# Nanobody design against a molybdopterin synthase sulfur carrier subunit

The target is a molybdopterin synthase sulfur carrier subunit from an unclassified Acidobacteriota bacterium.

Target sequence: MLKPVPLAPSSSAGYNSPVPPVSQTIRVTVLFFGRLKELTGHPEHSIEFADATTIEHLFALYAARHPELAKYRSSVVASRNQEFAAWDTPLRSGDEVAFLPPVSGG

Starting nanobody, numbered sequentially along the chain: QVQLVESGGGLAQAGGSLRLSCAASGRTDLINVMAWFRQPPGKEREFVAAGYRGSDRTYYADSVKGRFTISRDNAKNTVYLQMNSLKPEDTAVYYCAALLYGSPRDEEDYDYWGQGTQVTVSS

All structures and outcomes here are computed rather than measured, with each effect judged by comparing predicted interfaces.

## CDR2 and CDR3 along the target surface

The complex with the binder bearing R to G at position 53 and T to L at position 58 is likely tighter than with the starting design. Neither original CDR2 residue has a steady contact. Afterwards G53 only grazes target A50 and L58 still makes none, so contacts don't explain the gain, and neither swap can take the credit alone. This mutant becomes the baseline.

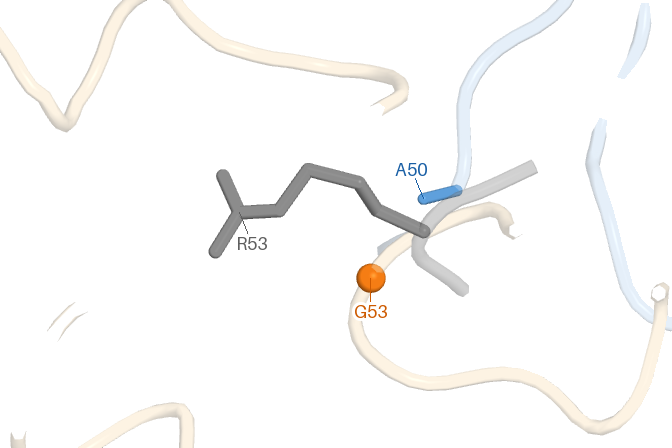
R to G at position 53 near target A50, with the old side chain gray, the new one orange and target residues blue. Dashes in these pictures mark polar contacts in a single prediction; some don't hold up in repeat predictions, and the text doesn't count them.

For D to G at position 111, predicted binding is much lower. In the baseline this CDR3 aspartate forms a salt bridge with target R65. Glycine has no side chain to pair with the arginine, and the mutant finds no reliable pose, suggesting that the bridge helps position the binder. D111 stays.

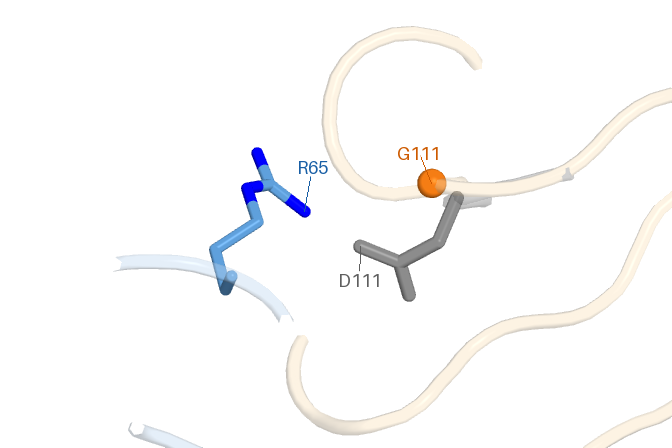
D to G at position 111, with target R65.

In simulations, the mutant with L to Y at position 100 binds far less favorably than the baseline. Binder L100 rests against L61 on the target helix, a natural pairing of aliphatic side chains. With tyrosine the model cannot place the binder confidently, perhaps because the longer, rigid ring does not fit. The leucine is kept.

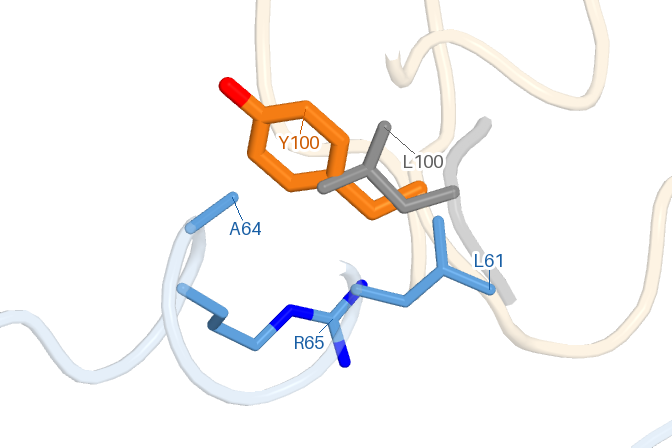
L to Y at position 100, with target L61, A64 and R65.

With D to V at position 56, the complex is likely tighter than the baseline. The aspartate has no lasting contact, whereas valine packs against target Q24 and A50. Binder R57 also settles against target T25, although binder N32 loses a hydrogen bond to the backbone of target A50. A small hydrophobic group probably suits this uncharged patch better than a carboxylate, which is costly to strip of water. V56 joins the baseline.

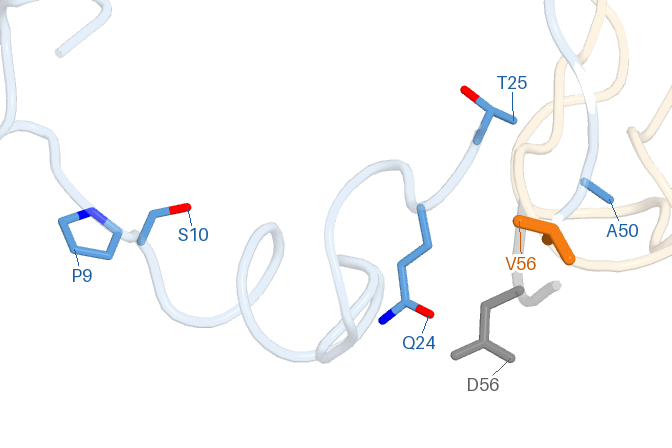
D to V at position 56, with target P9, S10, Q24, T25 and A50.

For L to I at position 100 together with Y to F at position 101, computed binding is lower. I100 packs against target L61, A64 and R65, which the leucine only brushes in this baseline, and binder L30 gains contact with target A64. F101 keeps the tyrosine's packing against target I47, L61, Y62 and R65 and its backbone hydrogen bond to R65, but loses the hydrogen bond to target H66. The missing hydroxyl may outweigh the added packing, though either swap could be responsible. Neither is kept.

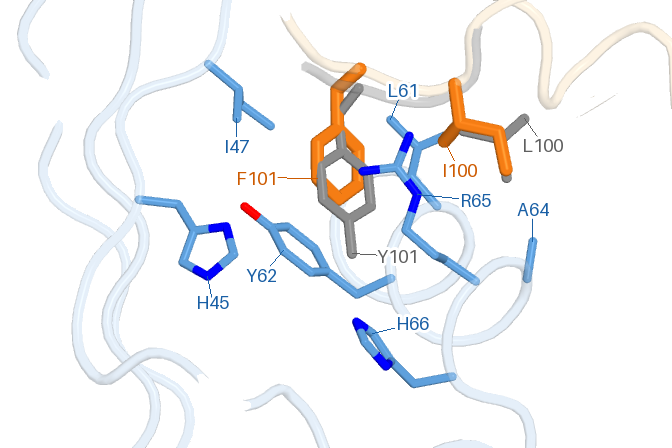
Y to F at position 101 and L to I at position 100, with target H45, I47, L61, Y62, A64, R65 and H66.

The mutant with D to I at position 111 is modelled to bind less favorably than the baseline. Isoleucine packs against target R65 but cannot form the salt bridge, and the backbone hydrogen bonds from binder Y101 and D109 to that arginine also disappear. The aspartate may hold R65 where the rest of CDR3 can reach it, so the baseline stands.

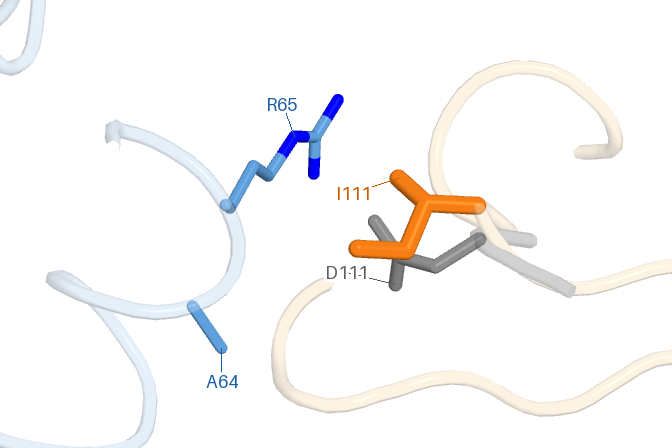
D to I at position 111, with target A64 and R65.

The complex with L to D at position 99 and Y to D at position 101 is likely much looser. Binder L99 has only glancing contact with target R65, while Y101 fills the site among target I47, L61, Y62 and R65. Acids near an arginine might seem attractive, but no credible pose remains. Putting a charge where the ring sits is the likelier cause, though the swaps are not separated. Both are dropped.

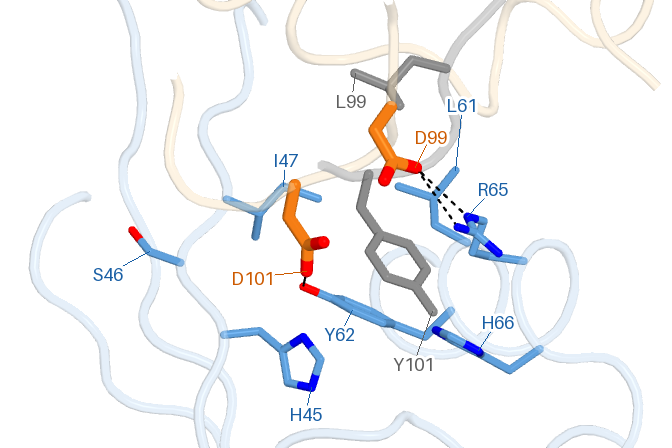
Y to D at position 101 and L to D at position 99, with target H45, S46, I47, L61, Y62, R65 and H66.

## CDR1 and CDR2 beside the strand and helix

For N to Q at position 32, expected binding is lower. In the current baseline, this CDR1 asparagine hydrogen bonds to the backbone of target E48 and lies against target F49. Glutamine keeps the F49 contact but loses the bond, the pose shifts, and binder V56 leaves target A50. The extra methylene probably carries the amide too far for the strand. N32 remains.

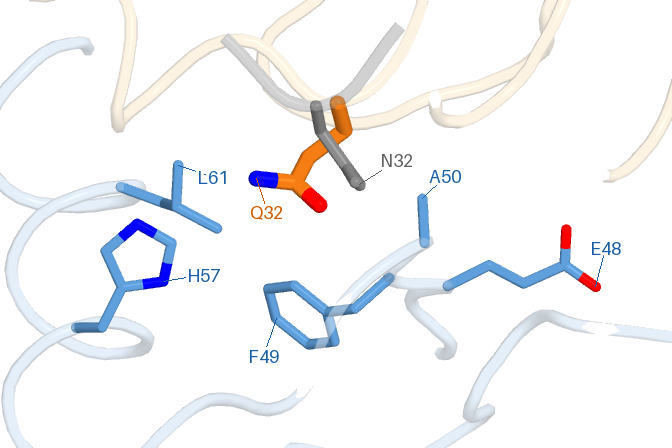
N to Q at position 32, with target E48, F49, A50, H57 and L61.

In simulations, the mutant with L to F at position 30 binds far less favorably. Binder L30 nestles against A60 and L61 of the target helix. Phenylalanine is also hydrophobic, yet it yields no dependable pose, which suggests that size and shape matter here. The swap is discarded.

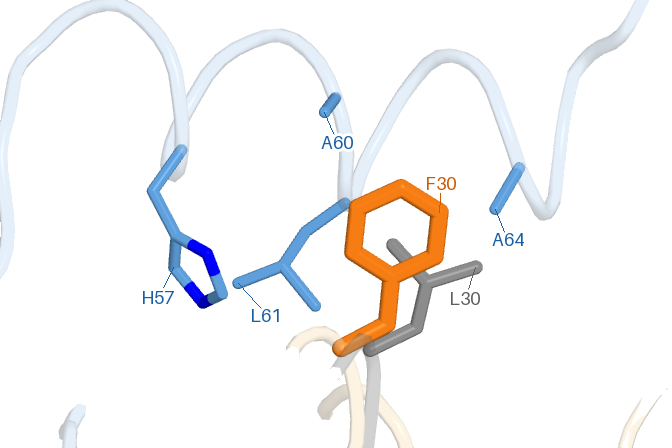
L to F at position 30, with target H57, A60, L61 and A64.

With Y to S at position 59, the complex is likely about as tight as the baseline. Neither side chain has a persistent contact with the target, consistent with a position outside the interface. The baseline keeps its tyrosine.

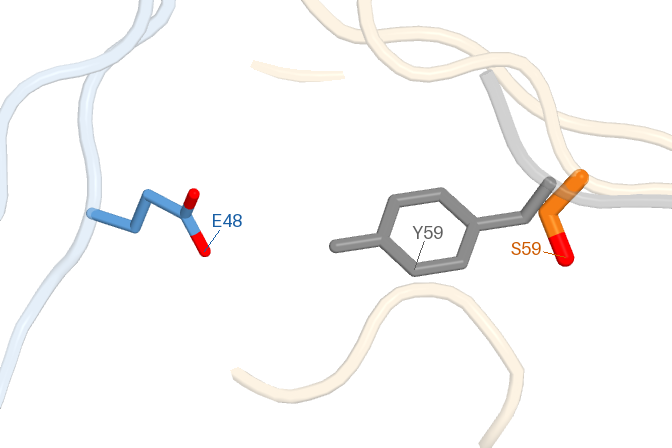
Y to S at position 59, with target E48.

For L to Q at position 30 plus L to R at position 100, predicted binding is much lower. Both binder leucines border target L61, and the mutant has no convincing pose. Polar and charged groups probably suit this hydrophobic surface poorly, and the new arginine may also be repelled by target R65. Their shares cannot be separated, and both leucines stay.

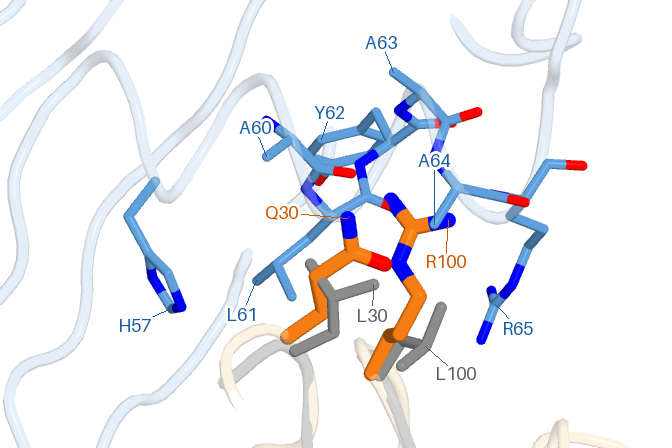
L to Q at position 30 and L to R at position 100, overlaid on the baseline pose with target H57, A60, L61, Y62, A63, A64 and R65.

The mutant with G to K at position 53 and R to G at position 57 is computed to bind less favorably. K53 merely skims target A50 and D51. G57 gives up the arginine's packing against target T25 and its salt bridge with target E48, while also removing a close approach to the like-charged target R27. Losing the bridge is a plausible cause, although the lysine may contribute. The baseline is unchanged.

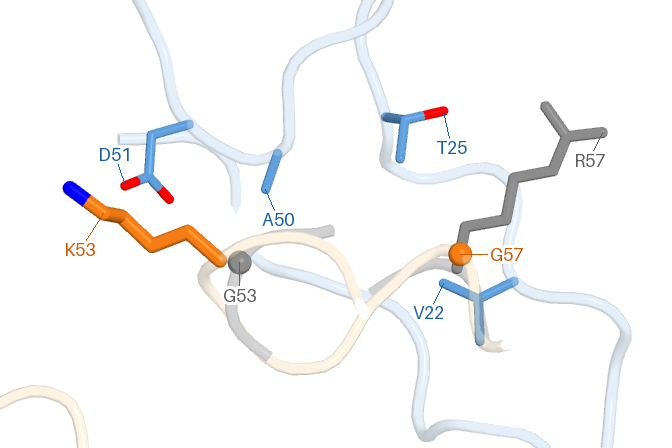
R to G at position 57 and G to K at position 53, with the old binder overlaid on the new pose beside target V22, T25, A50 and D51.

The complex with Y to F at position 52 is likely tighter than the baseline. The tyrosine packs against target T25, E48 and A50 and hydrogen bonds to E48. Phenylalanine gives up that bond but keeps the packing and extends it to target F49. Elsewhere, binder L100 firms up against target L61, N32 loses its hydrogen bond to target E48 and its packing on F49, and V56 leaves target Q24. The ring may seat better without its hydroxyl, though the contact changes are mixed. F52 is carried forward.

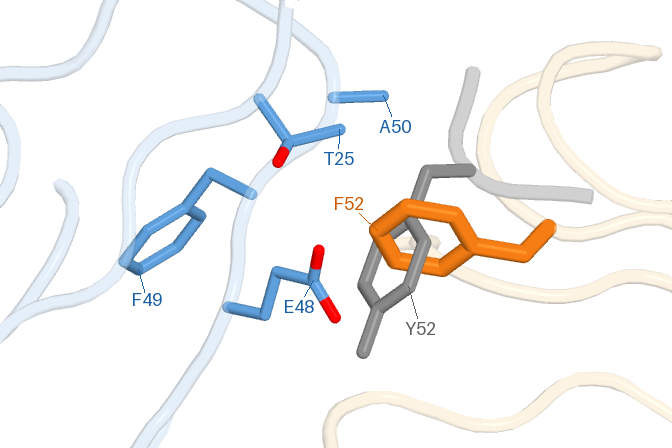
Y to F at position 52, with target T25, E48, F49 and A50.

## Around target R65, E48 and L61

For D to Y at position 111, modelled binding is much lower. A tyrosine ring can stack on an arginine, but here the salt bridge to target R65 is lost and no confident placement emerges. Together with the glycine and isoleucine mutants, this points to a need for the negative charge. D111 is retained.

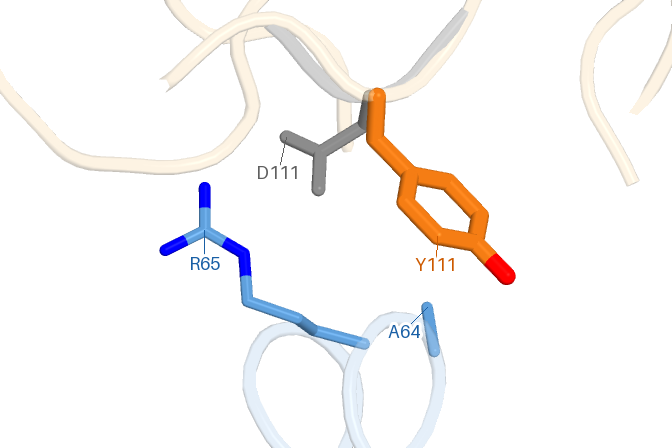
D to Y at position 111, overlaid on the baseline pose with target A64 and R65.

In simulations, the mutant with F to I at position 52 and Y to F at position 101 binds far less favorably. I52 still packs against target E48 and A50 but no longer against T25 or F49. F101 matches the tyrosine's contacts, which in this baseline no longer include the hydrogen bond to target H66. Binder N32 and V56 even regain the contacts they lost when F52 came in. Losing the ring at position 52 may be the main cost, but Y to F at position 101 is never tested alone. Neither swap is adopted.

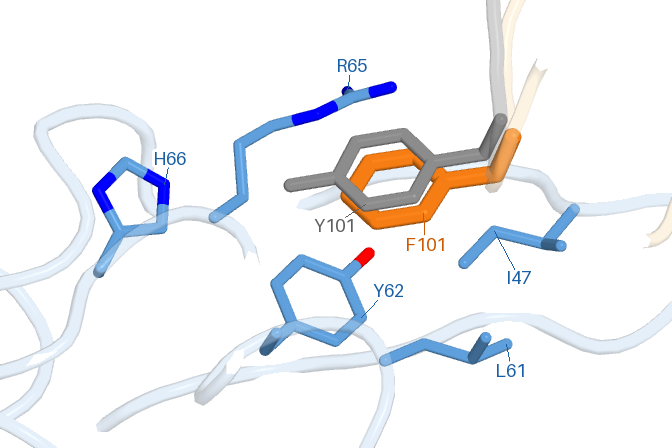
Y to F at position 101, with target I47, L61, Y62, R65 and H66.

The complex with R to I at position 57 and L to Y at position 100 is likely much looser. The swaps remove the side chains that bridge to target E48 and pack on target L61, and the binder has no reliable pose. Y100 alone does this in an earlier baseline, so the result says little about position 57. The baseline holds.

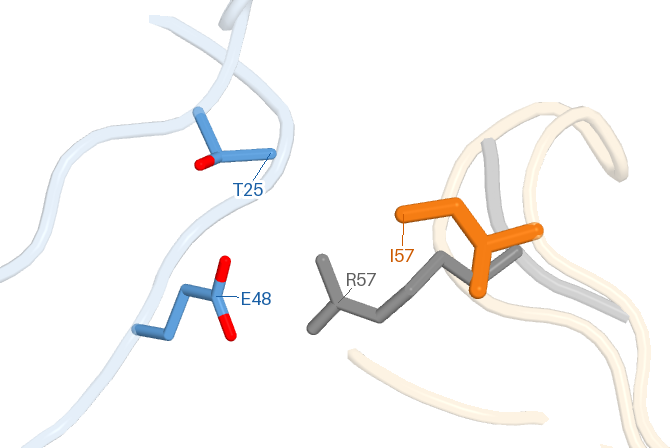
R to I at position 57, overlaid on the baseline pose with target T25 and E48.

For Y to Q at position 101, computed binding is much lower. Glutamine can hydrogen bond, but it lacks the broad ring that packs among target I47, L61, Y62 and R65, and the model finds no trustworthy pose. This single swap suggests that aromatic packing is central here, and Y101 stays.

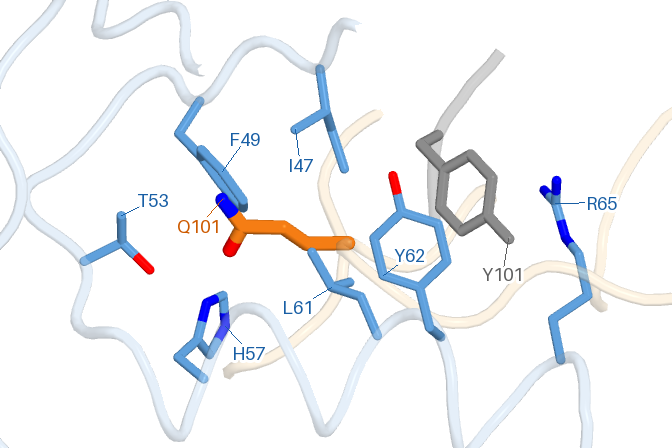
Y to Q at position 101, overlaid on the baseline pose with target I47, F49, T53, H57, L61, Y62 and R65.

The mutant with N to D at position 32 is predicted to bind far less favorably. The asparagine now only brushes target E48, F49, A50 and L61, yet its similarly sized replacement leaves no credible pose. Lost contacts hardly explain that; more likely, a negative charge is unwelcome beside the glutamate and its hydrophobic neighbours. N32 is kept.

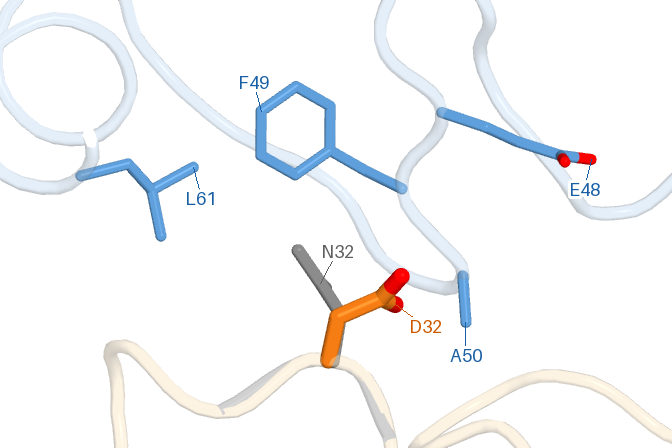
N to D at position 32, overlaid on the baseline pose with target E48, F49, A50 and L61.

With L to A at position 30, the complex is likely much looser. Alanine is probably too short to reproduce the leucine's packing against target A60 and L61, and no dependable pose results. Since the larger phenylalanine fares just as poorly, the site appears to need a close fit. The leucine remains.

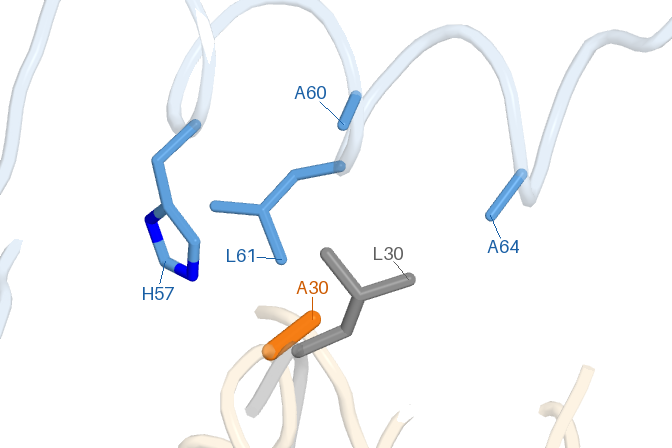
L to A at position 30, overlaid on the baseline pose with target H57, A60, L61 and A64.

## The whole complex

The best design carries Y to F at position 52, R to G at position 53, D to V at position 56 and T to L at position 58, all in CDR2. It is predicted to bind far better than the starting nanobody, although its modelled interface is only moderately confident.

Final sequence: QVQLVESGGGLAQAGGSLRLSCAASGRTDLINVMAWFRQPPGKEREFVAAGFGGSVRLYYADSVKGRFTISRDNAKNTVYLQMNSLKPEDTAVYYCAALLYGSPRDEEDYDYWGQGTQVTVSS

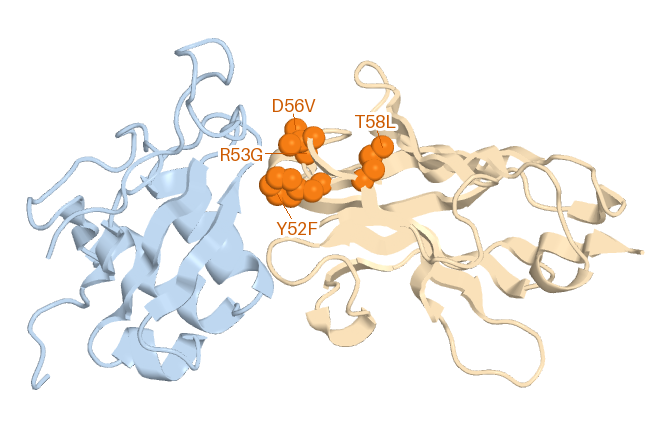
The final complex, with the target pale blue, the binder pale orange and the side chains that differ from the start as orange spheres.

## What this target wants from a binder

On the target helix, the predictions favor close-fitting hydrophobic side chains: leucine at binder position 30 against A60 and L61, leucine at position 100 against L61, and tyrosine at position 101 among I47, L61, Y62 and R65. They also favor aspartate at position 111 to pair with target R65, which hydrogen bonds to the backbone of binder Y101 and D109 as well. Binder D29 adds a backbone hydrogen bond to target H57, though that position is untested.

Along the target strand and nearby loops, they favor phenylalanine at binder position 52, valine over aspartate at position 56, and a short, neutral asparagine at position 32. Arginine at position 57 appears useful opposite target E48, but it is only ever changed alongside another residue. G53 and L58 are supported only as a pair, and position 59 accepts serine with little predicted effect.

The models argue against removing the charge at position 111, placing aromatic rings at positions 30 or 100, shrinking L30, replacing the ring at position 101 with a polar side chain, and lengthening N32 or making it acidic.